Client: The target is a possible pectin degradation protein.

Target sequence: MMEYFCNLEKVQQKTLLEGVRMKAVFGERIMMSFFDLDAGAVIPEHHHPHEQMGYVISGVLEFQIGGQQKICQTGDSYIIPSNVPHQVKVSDDAPARVLDVFSPPREEYK

Starting minibinder: GGGSVSSEELAAFLRERLKALRKKGVAKKTIEKLIKAAKRLPSDVLRKVKEKAEKIDDPLSVFVLVVSAVDEMEAEEAAEAQ

A model of the two together, with the target as the first chain:
């Protein structure tokens, strides 16, 4: 049975890369990933068929999406269409927290 | 899928699939530590991981898939040790 209300304190945290921690909540057709990122953390350039949207909960990050570079900060959002290459670097000055939404859900995060 | 996958087969597969990550800033020791842990996966999990990874184009996504499988195995081992 799917629970309607999520308590992130009870969700298992996964360390995906050095300085990159994630908690995921899965629906049937979409999912949310809550990232806690160390200052200076890098998610290398990659792509995936899942459409992704995101929101910066706190912090400052440099995004490269489809060849465009932008500094995103608290309150900014972004869209990464299917299979568009992207990478993210967190500012060296402070950690960041980001919410990413994927459709369909990413099996490799389960 | 019809046959078993040995730990050595998975390790060789992963070494090839994940080598591109070194050029993307993922340390070789991080990749090799993950591969060493993956060799300990149960035989049915070894096969399933390889089958799923063959359908994934991006090496970072393959890396994350393997991290998730290893984390699950280690959590089960910790629970059994209680």
């Amino acid at each position: 049975m799917m629970e309607y209300f999520c308590n992130l304190e009870k969700v298992q945290q996964k360390t995906l890369l050095e300085g990159v921690r994630m908690k995921a909540v899965f629906g049937e057709r979409i999912m949310m990933s809550f990232f806690d990122l160390d200052a200076g953390a890098v998610i290398p350039e990659h792509h995936h068929p899942h459409e992704q949207m995101g929101y910066v909960i706190s912090g400052v990050l440099e995004f490269q999406i489809g060849g465009q570079q932008k500094i995103c900060q608290t309150g900014d959002s972004y869209i990464i269409p299917s299979n568009v290459p992207h990478q993210v670097k967190v500012s060296d000055d402070a950690p960041a927290r980001v919410l990413d939404v994927f459709s369909p859900p990413r099996e490799e995060y389960k | 899928g019809g046959g078993s996958v040995s730990s050595e087969e998975l390790a060789a597969f992963l070494r090839e699939r994940l080598k591109a990550l070194r050029k993307k800033g993922v340390a070789k020791k991080t990749i090799e530590k993950l591969i060493k842990a993956a060799k300990r996966l149960p035989s049915d999990v070894l096969r399933k991981v390889k089958e799923k990874a063959e359908k994934i184009d991006d090496p970072l996504s393959v890396f994350v898939l393997v991290v998730s499988a290893v984390d699950e195995m280690e959590a089960e081992e910790a629970a059994e040790a209680q």

Consultant: The structures and binding effects are all predicted, not measured, and could be mistaken.

Client: For the first step, estimate whether the binder mutations Val26→Tyr and Leu60→Pro improve, impair or maintain binding.

Consultant: They likely impair it severely, leaving no reliable pose. Val26 only grazes target Pro44, but Leu60, in helix 4, rests against target Leu17, Pro44 and His46. Proline may remove that packing and disturb the helix, though neither mutation is tested alone.

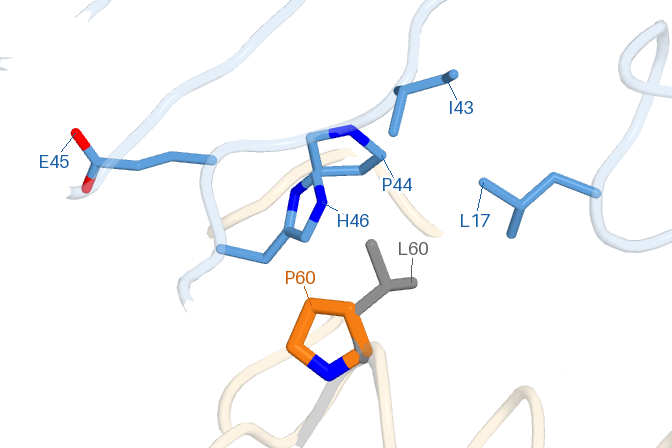
Leu60→Pro overlaid on the earlier pose, with the old side chain gray, the new one orange, and target residues including Leu17, Pro44 and His46 blue. Here and below, any dashes link polar atoms that lie close in one sampled model; a bond that most other predictions lack is treated as absent in the text.

Client: Do Val64→Ala and Leu65→Lys make it bind better?

Consultant: No, predicted binding stays about the same, so neither is kept. In helix 4, Ala64 retains target Tyr109 but loses Leu16, while Lys65 stays against target Glu108 and adds a salt bridge to Glu107. Loss and gain may cancel.

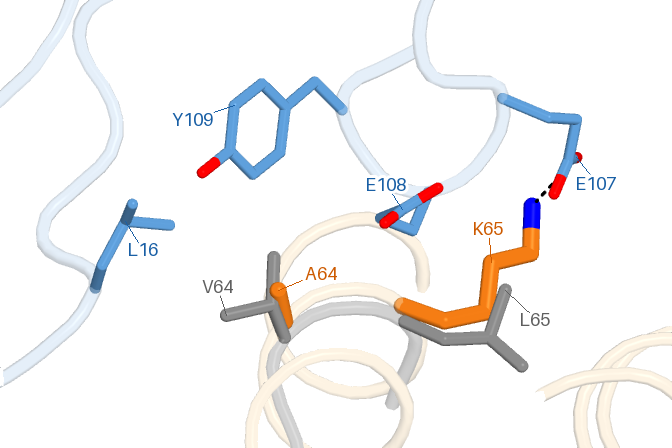
Val64→Ala and Leu65→Lys beside target Leu16, Glu107, Glu108 and Tyr109.

Client: Is Lys24→Ile an improvement or a regression?

Consultant: A large predicted regression, with no dependable placement. Lys24, in helix 1, hydrogen-bonds to the backbone of target Glu45. Isoleucine's side chain cannot donate that bond, which probably explains the loss.

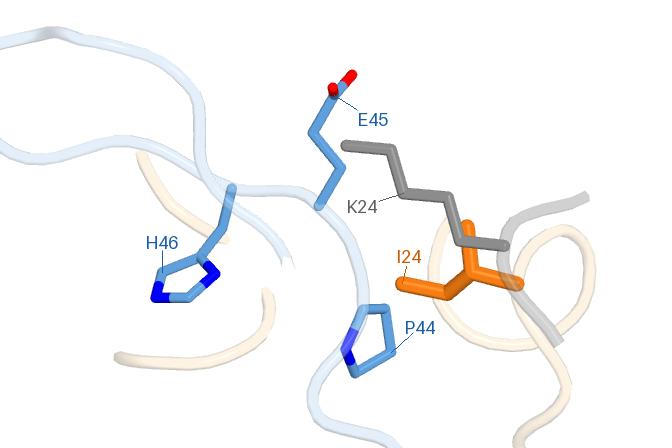
Lys24→Ile near target Pro44, Glu45 and His46.

Client: Does Phe63→Ser improve on the best design so far?

Consultant: No, it is a predicted step backward, and the pose becomes uncertain. Phe63, in helix 4, lies against target Leu17, a greasy surface that small, polar serine presumably cannot cover.

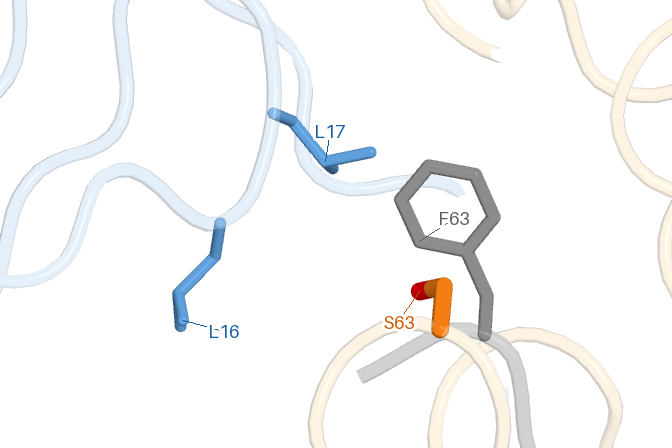
Phe63→Ser beside target Leu16 and Leu17.

Client: Suppose Val26→Leu were present. Would this be a poorer binder?

Consultant: No, it is predicted to be about as good. The longer loop residue goes from brushing target Pro44 to nestling against both Pro44 and Leu17, without evident benefit. Val26 stays.

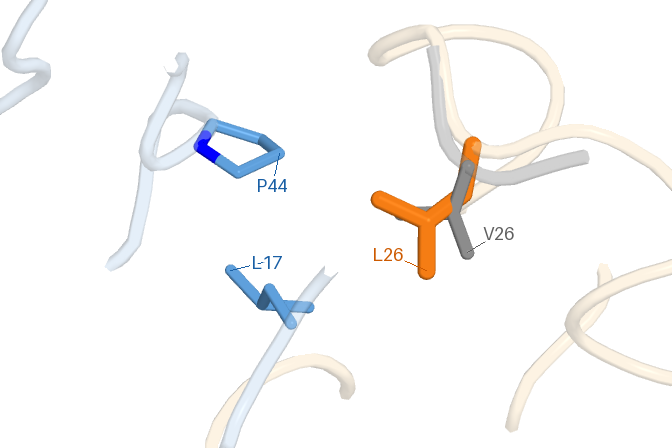
Val26→Leu with target Leu17 and Pro44.

Client: Predict which way Asp58→Pro with Ser61→Asp shifts affinity.

Consultant: Downward; affinity likely drops sharply, and no convincing pose remains. Loop residue Asp58 touches target His46 and His47 and hydrogen-bonds to the latter's backbone, while Ser61, in helix 4, bonds to target Arg106 and Glu108. Proline lacks aspartate's polar group, but either mutation could contribute.

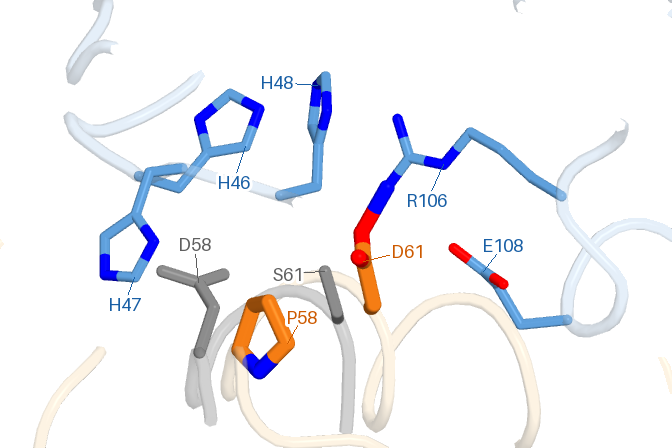
Asp58→Pro and Ser61→Asp near target His46, His47, Arg106 and Glu108.

Client: What is your estimate for Asp57→Ser with Phe63→Asn?

Consultant: They likely impair binding, and the placement is unclear. Loop residue Asp57's hydrogen bond to target His47 and Phe63's contact with target Leu17 are both at stake. Losing the ring could suffice, as Phe63→Ser suggests.

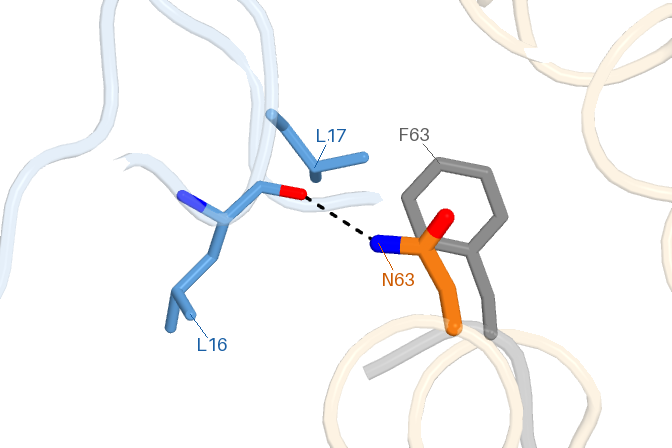
Phe63→Asn beside target Leu16 and Leu17.

Client: Does Val64→Arg make it bind better?

Consultant: No, it is predicted to bind far worse, without a trustworthy pose. Val64 sits against target Leu16 and Tyr109, a largely hydrophobic patch that probably accommodates a long, charged side chain poorly.

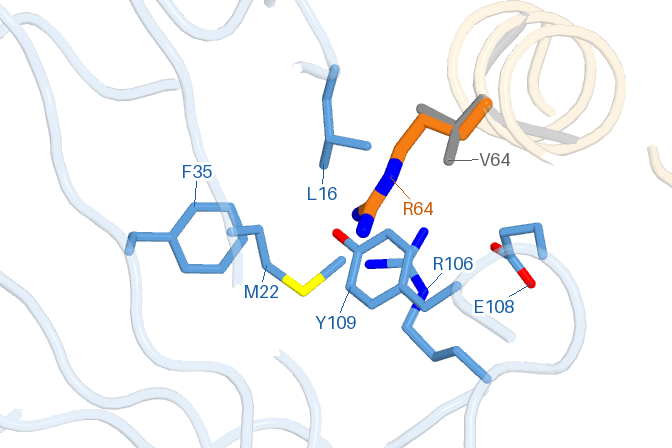
Val64→Arg overlaid on the earlier pose, near target Leu16, Met22, Phe35, Arg106 and Tyr109.

Client: Is Ser61→Glu an improvement or a regression?

Consultant: A predicted improvement, making this the best design so far. Serine's hydrogen bonds to target Arg106 and Glu108 give way to a salt bridge with Arg106 and contact with target His48. These gains apparently outweigh having the negative Glu108 nearby.

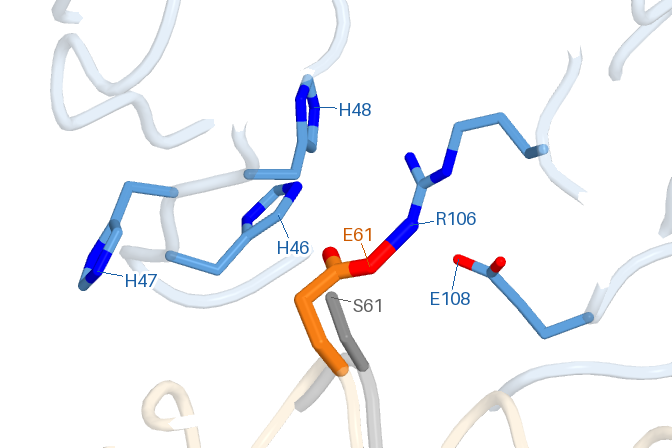
Ser61→Glu among target His48, Arg106 and Glu108.

Client: With Glu61 in place, is Asp58→Pro plus Leu65→Gly an improvement?

Consultant: No, it is a large predicted setback, with no settled pose. Proline forfeits Asp58's side-chain bonding to target His47; glycine removes the side chain touching target Glu108 and may loosen helix 4. Both pairs containing Pro58 fare badly, which casts suspicion on it without isolating it.

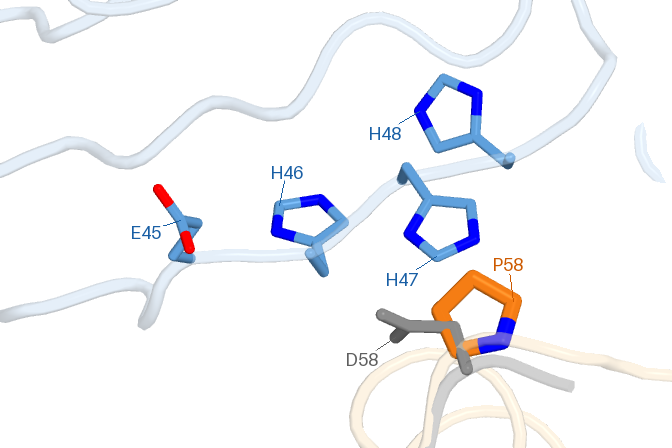
Asp58→Pro overlaid on the earlier pose, near target His46, His47 and His48.

Client: Suppose Asp71→Gln were present. Would the binder be poorer?

Consultant: No, it is predicted to be better, and Gln71 is carried forward. Asp71, in helix 4, hardly reaches target Gln12, Lys14 and Thr15. Glutamine leans on Lys14 and hydrogen-bonds to Thr15's backbone, plausibly thanks to its extra length and donor group.

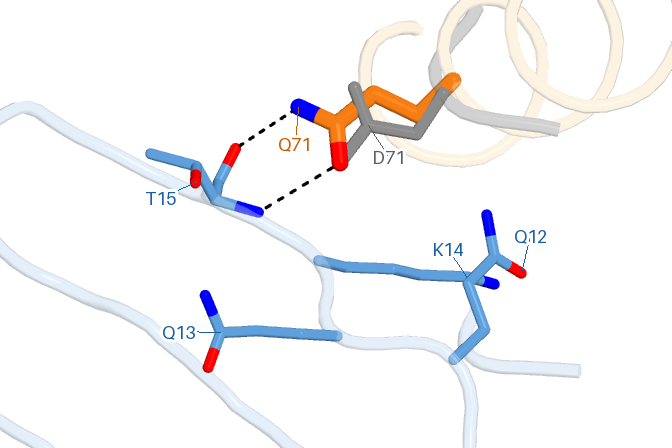
Asp71→Gln beside target Gln12, Lys14 and Thr15.

Client: Which way does Asp58→Arg shift affinity?

Consultant: Steeply downward in the prediction, with no credible pose. Asp58 fits against target His46 and bonds to both the backbone and side chain of target His47. Bulky, positive arginine probably cannot replace that compact acceptor.

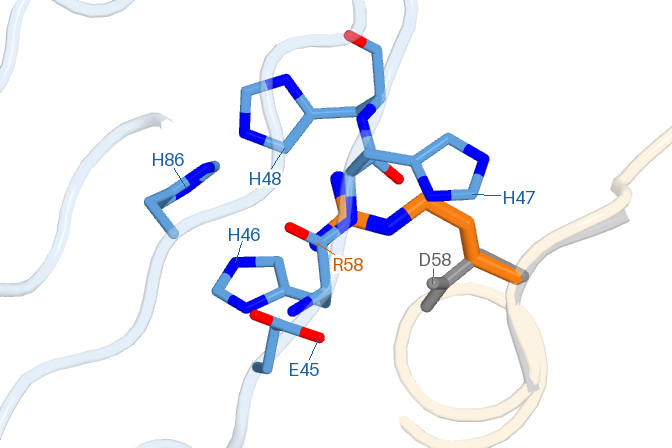
Asp58→Arg overlaid on the earlier pose, near target His46, His47 and His86.

Client: Does Gln71→Tyr improve, impair or maintain binding?

Consultant: It likely maintains it. Tyrosine preserves the contact with target Lys14 and the bond to Thr15's backbone, and also lies against target Gln12. The shared contacts may be what matters. Gln71 stays.

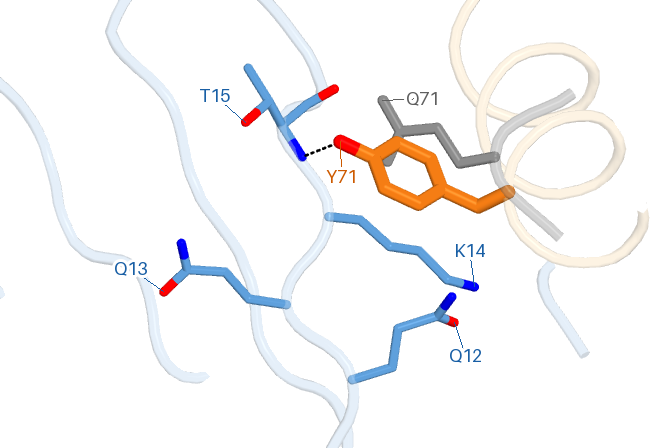
Gln71→Tyr beside target Gln12, Lys14 and Thr15.

Client: Do Ala27→Pro and Val64→Phe make it bind better?

Consultant: Yes, predicted binding goes up, and both join the best design so far. Loop position 27 makes no lasting target contact either way. Val64 by now touches only target Tyr109, whereas phenylalanine also reaches Leu16 and Leu17. Elsewhere, binder Ser68 gains packing against target Lys14, and binder Leu60 loses Leu17. Better filling of the hydrophobic patch is plausible, but proline may also help by stiffening the loop.

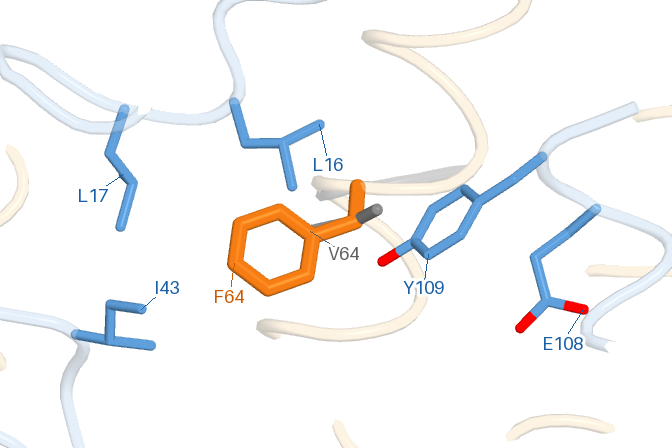
Val64→Phe among target Leu16, Leu17 and Tyr109.

Client: Is Leu65→Lys with Gln71→Glu an improvement or a regression?

Consultant: A predicted regression, so both are dropped. Lys65 still touches target Glu108, without the salt bridge seen earlier. Glu71 keeps the hydrogen bonds to target Gln12 and Thr15 and the Lys14 contact, but loses packing against Thr15, while binder Val26 gains target Leu17. These small shifts do not clearly explain the result.

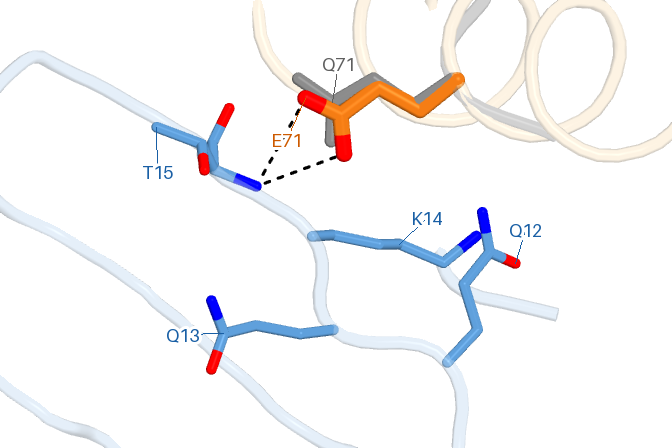
Gln71→Glu beside target Gln12, Lys14 and Thr15.

Client: Is Asp58→Thr an improvement?

Consultant: No, it is a big step backward in predicted binding. Threonine keeps target His46 and both hydrogen bonds to His47, but no longer packs against His47, and binder Gln71 loses target Lys14. The contacts hardly account for so large a drop; aspartate's charge or shape may matter.

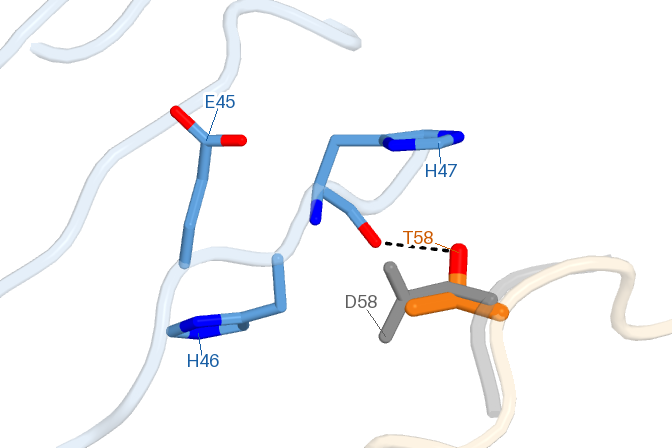
Asp58→Thr near target Glu45, His46 and His47.

Client: Suppose Asp57→Thr were present. Would binding suffer?

Consultant: No, it is expected to be about as good. Both residues hydrogen-bond to target His47, suggesting that charge matters less here. Asp57 stays.

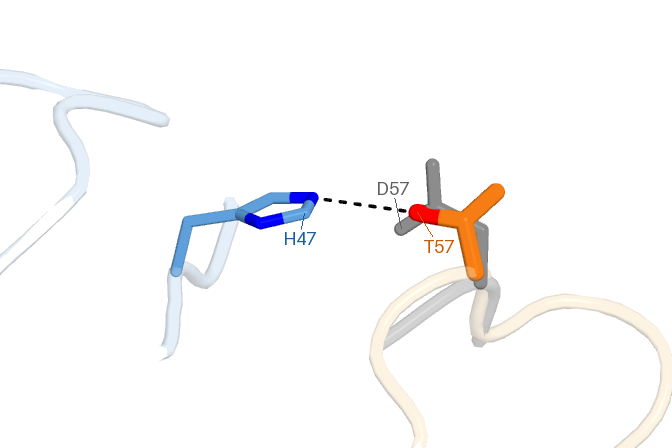
Asp57→Thr with target His47.

Client: Which design is best overall?

Consultant: The one carrying Ala27→Pro, Ser61→Glu, Val64→Phe and Asp71→Gln. It is predicted to bind far better than the start, with a confidently modelled interface.

Final sequence: GGGSVSSEELAAFLRERLKALRKKGVPKKTIEKLIKAAKRLPSDVLRKVKEKAEKIDDPLEVFFLVVSAVQEMEAEEAAEAQ

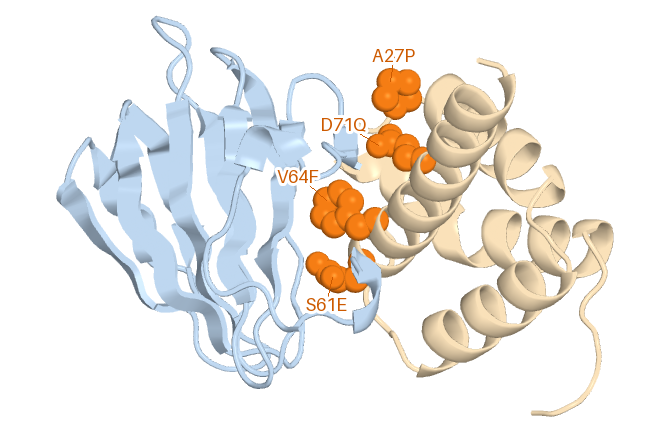
The final complex, with the target pale blue, the binder pale orange, and side chains differing from the start as orange spheres.

Client: What does this target want from a binder?

Consultant: The predictions favor a hydrophobic face on helix 4, flanked by specific polar contacts. Binder Phe63 covers target Leu17, and Phe64, adopted together with Pro27, spans target Leu16, Leu17 and Tyr109. Binder Leu60 adds packing against target Pro44 and His46, and binder Val67 against target Leu16.

Around that face, they favor aspartate at binder position 58 for target His46 and His47, lysine at 24 for the backbone of target Glu45, and glutamate at 61 for target Arg106. Position 71 suits a neutral side chain long enough to reach target Lys14 and Thr15, such as glutamine or tyrosine. There is some freedom at 26, which tolerates leucine, and at 57, which tolerates threonine.

They argue against replacing Asp58, even with threonine, and against isoleucine at 24, small polar residues at 63 and arginine at 64. Proline at 60, glycine at 65 and glutamate at 71 are also suspect, although each appears only alongside another mutation.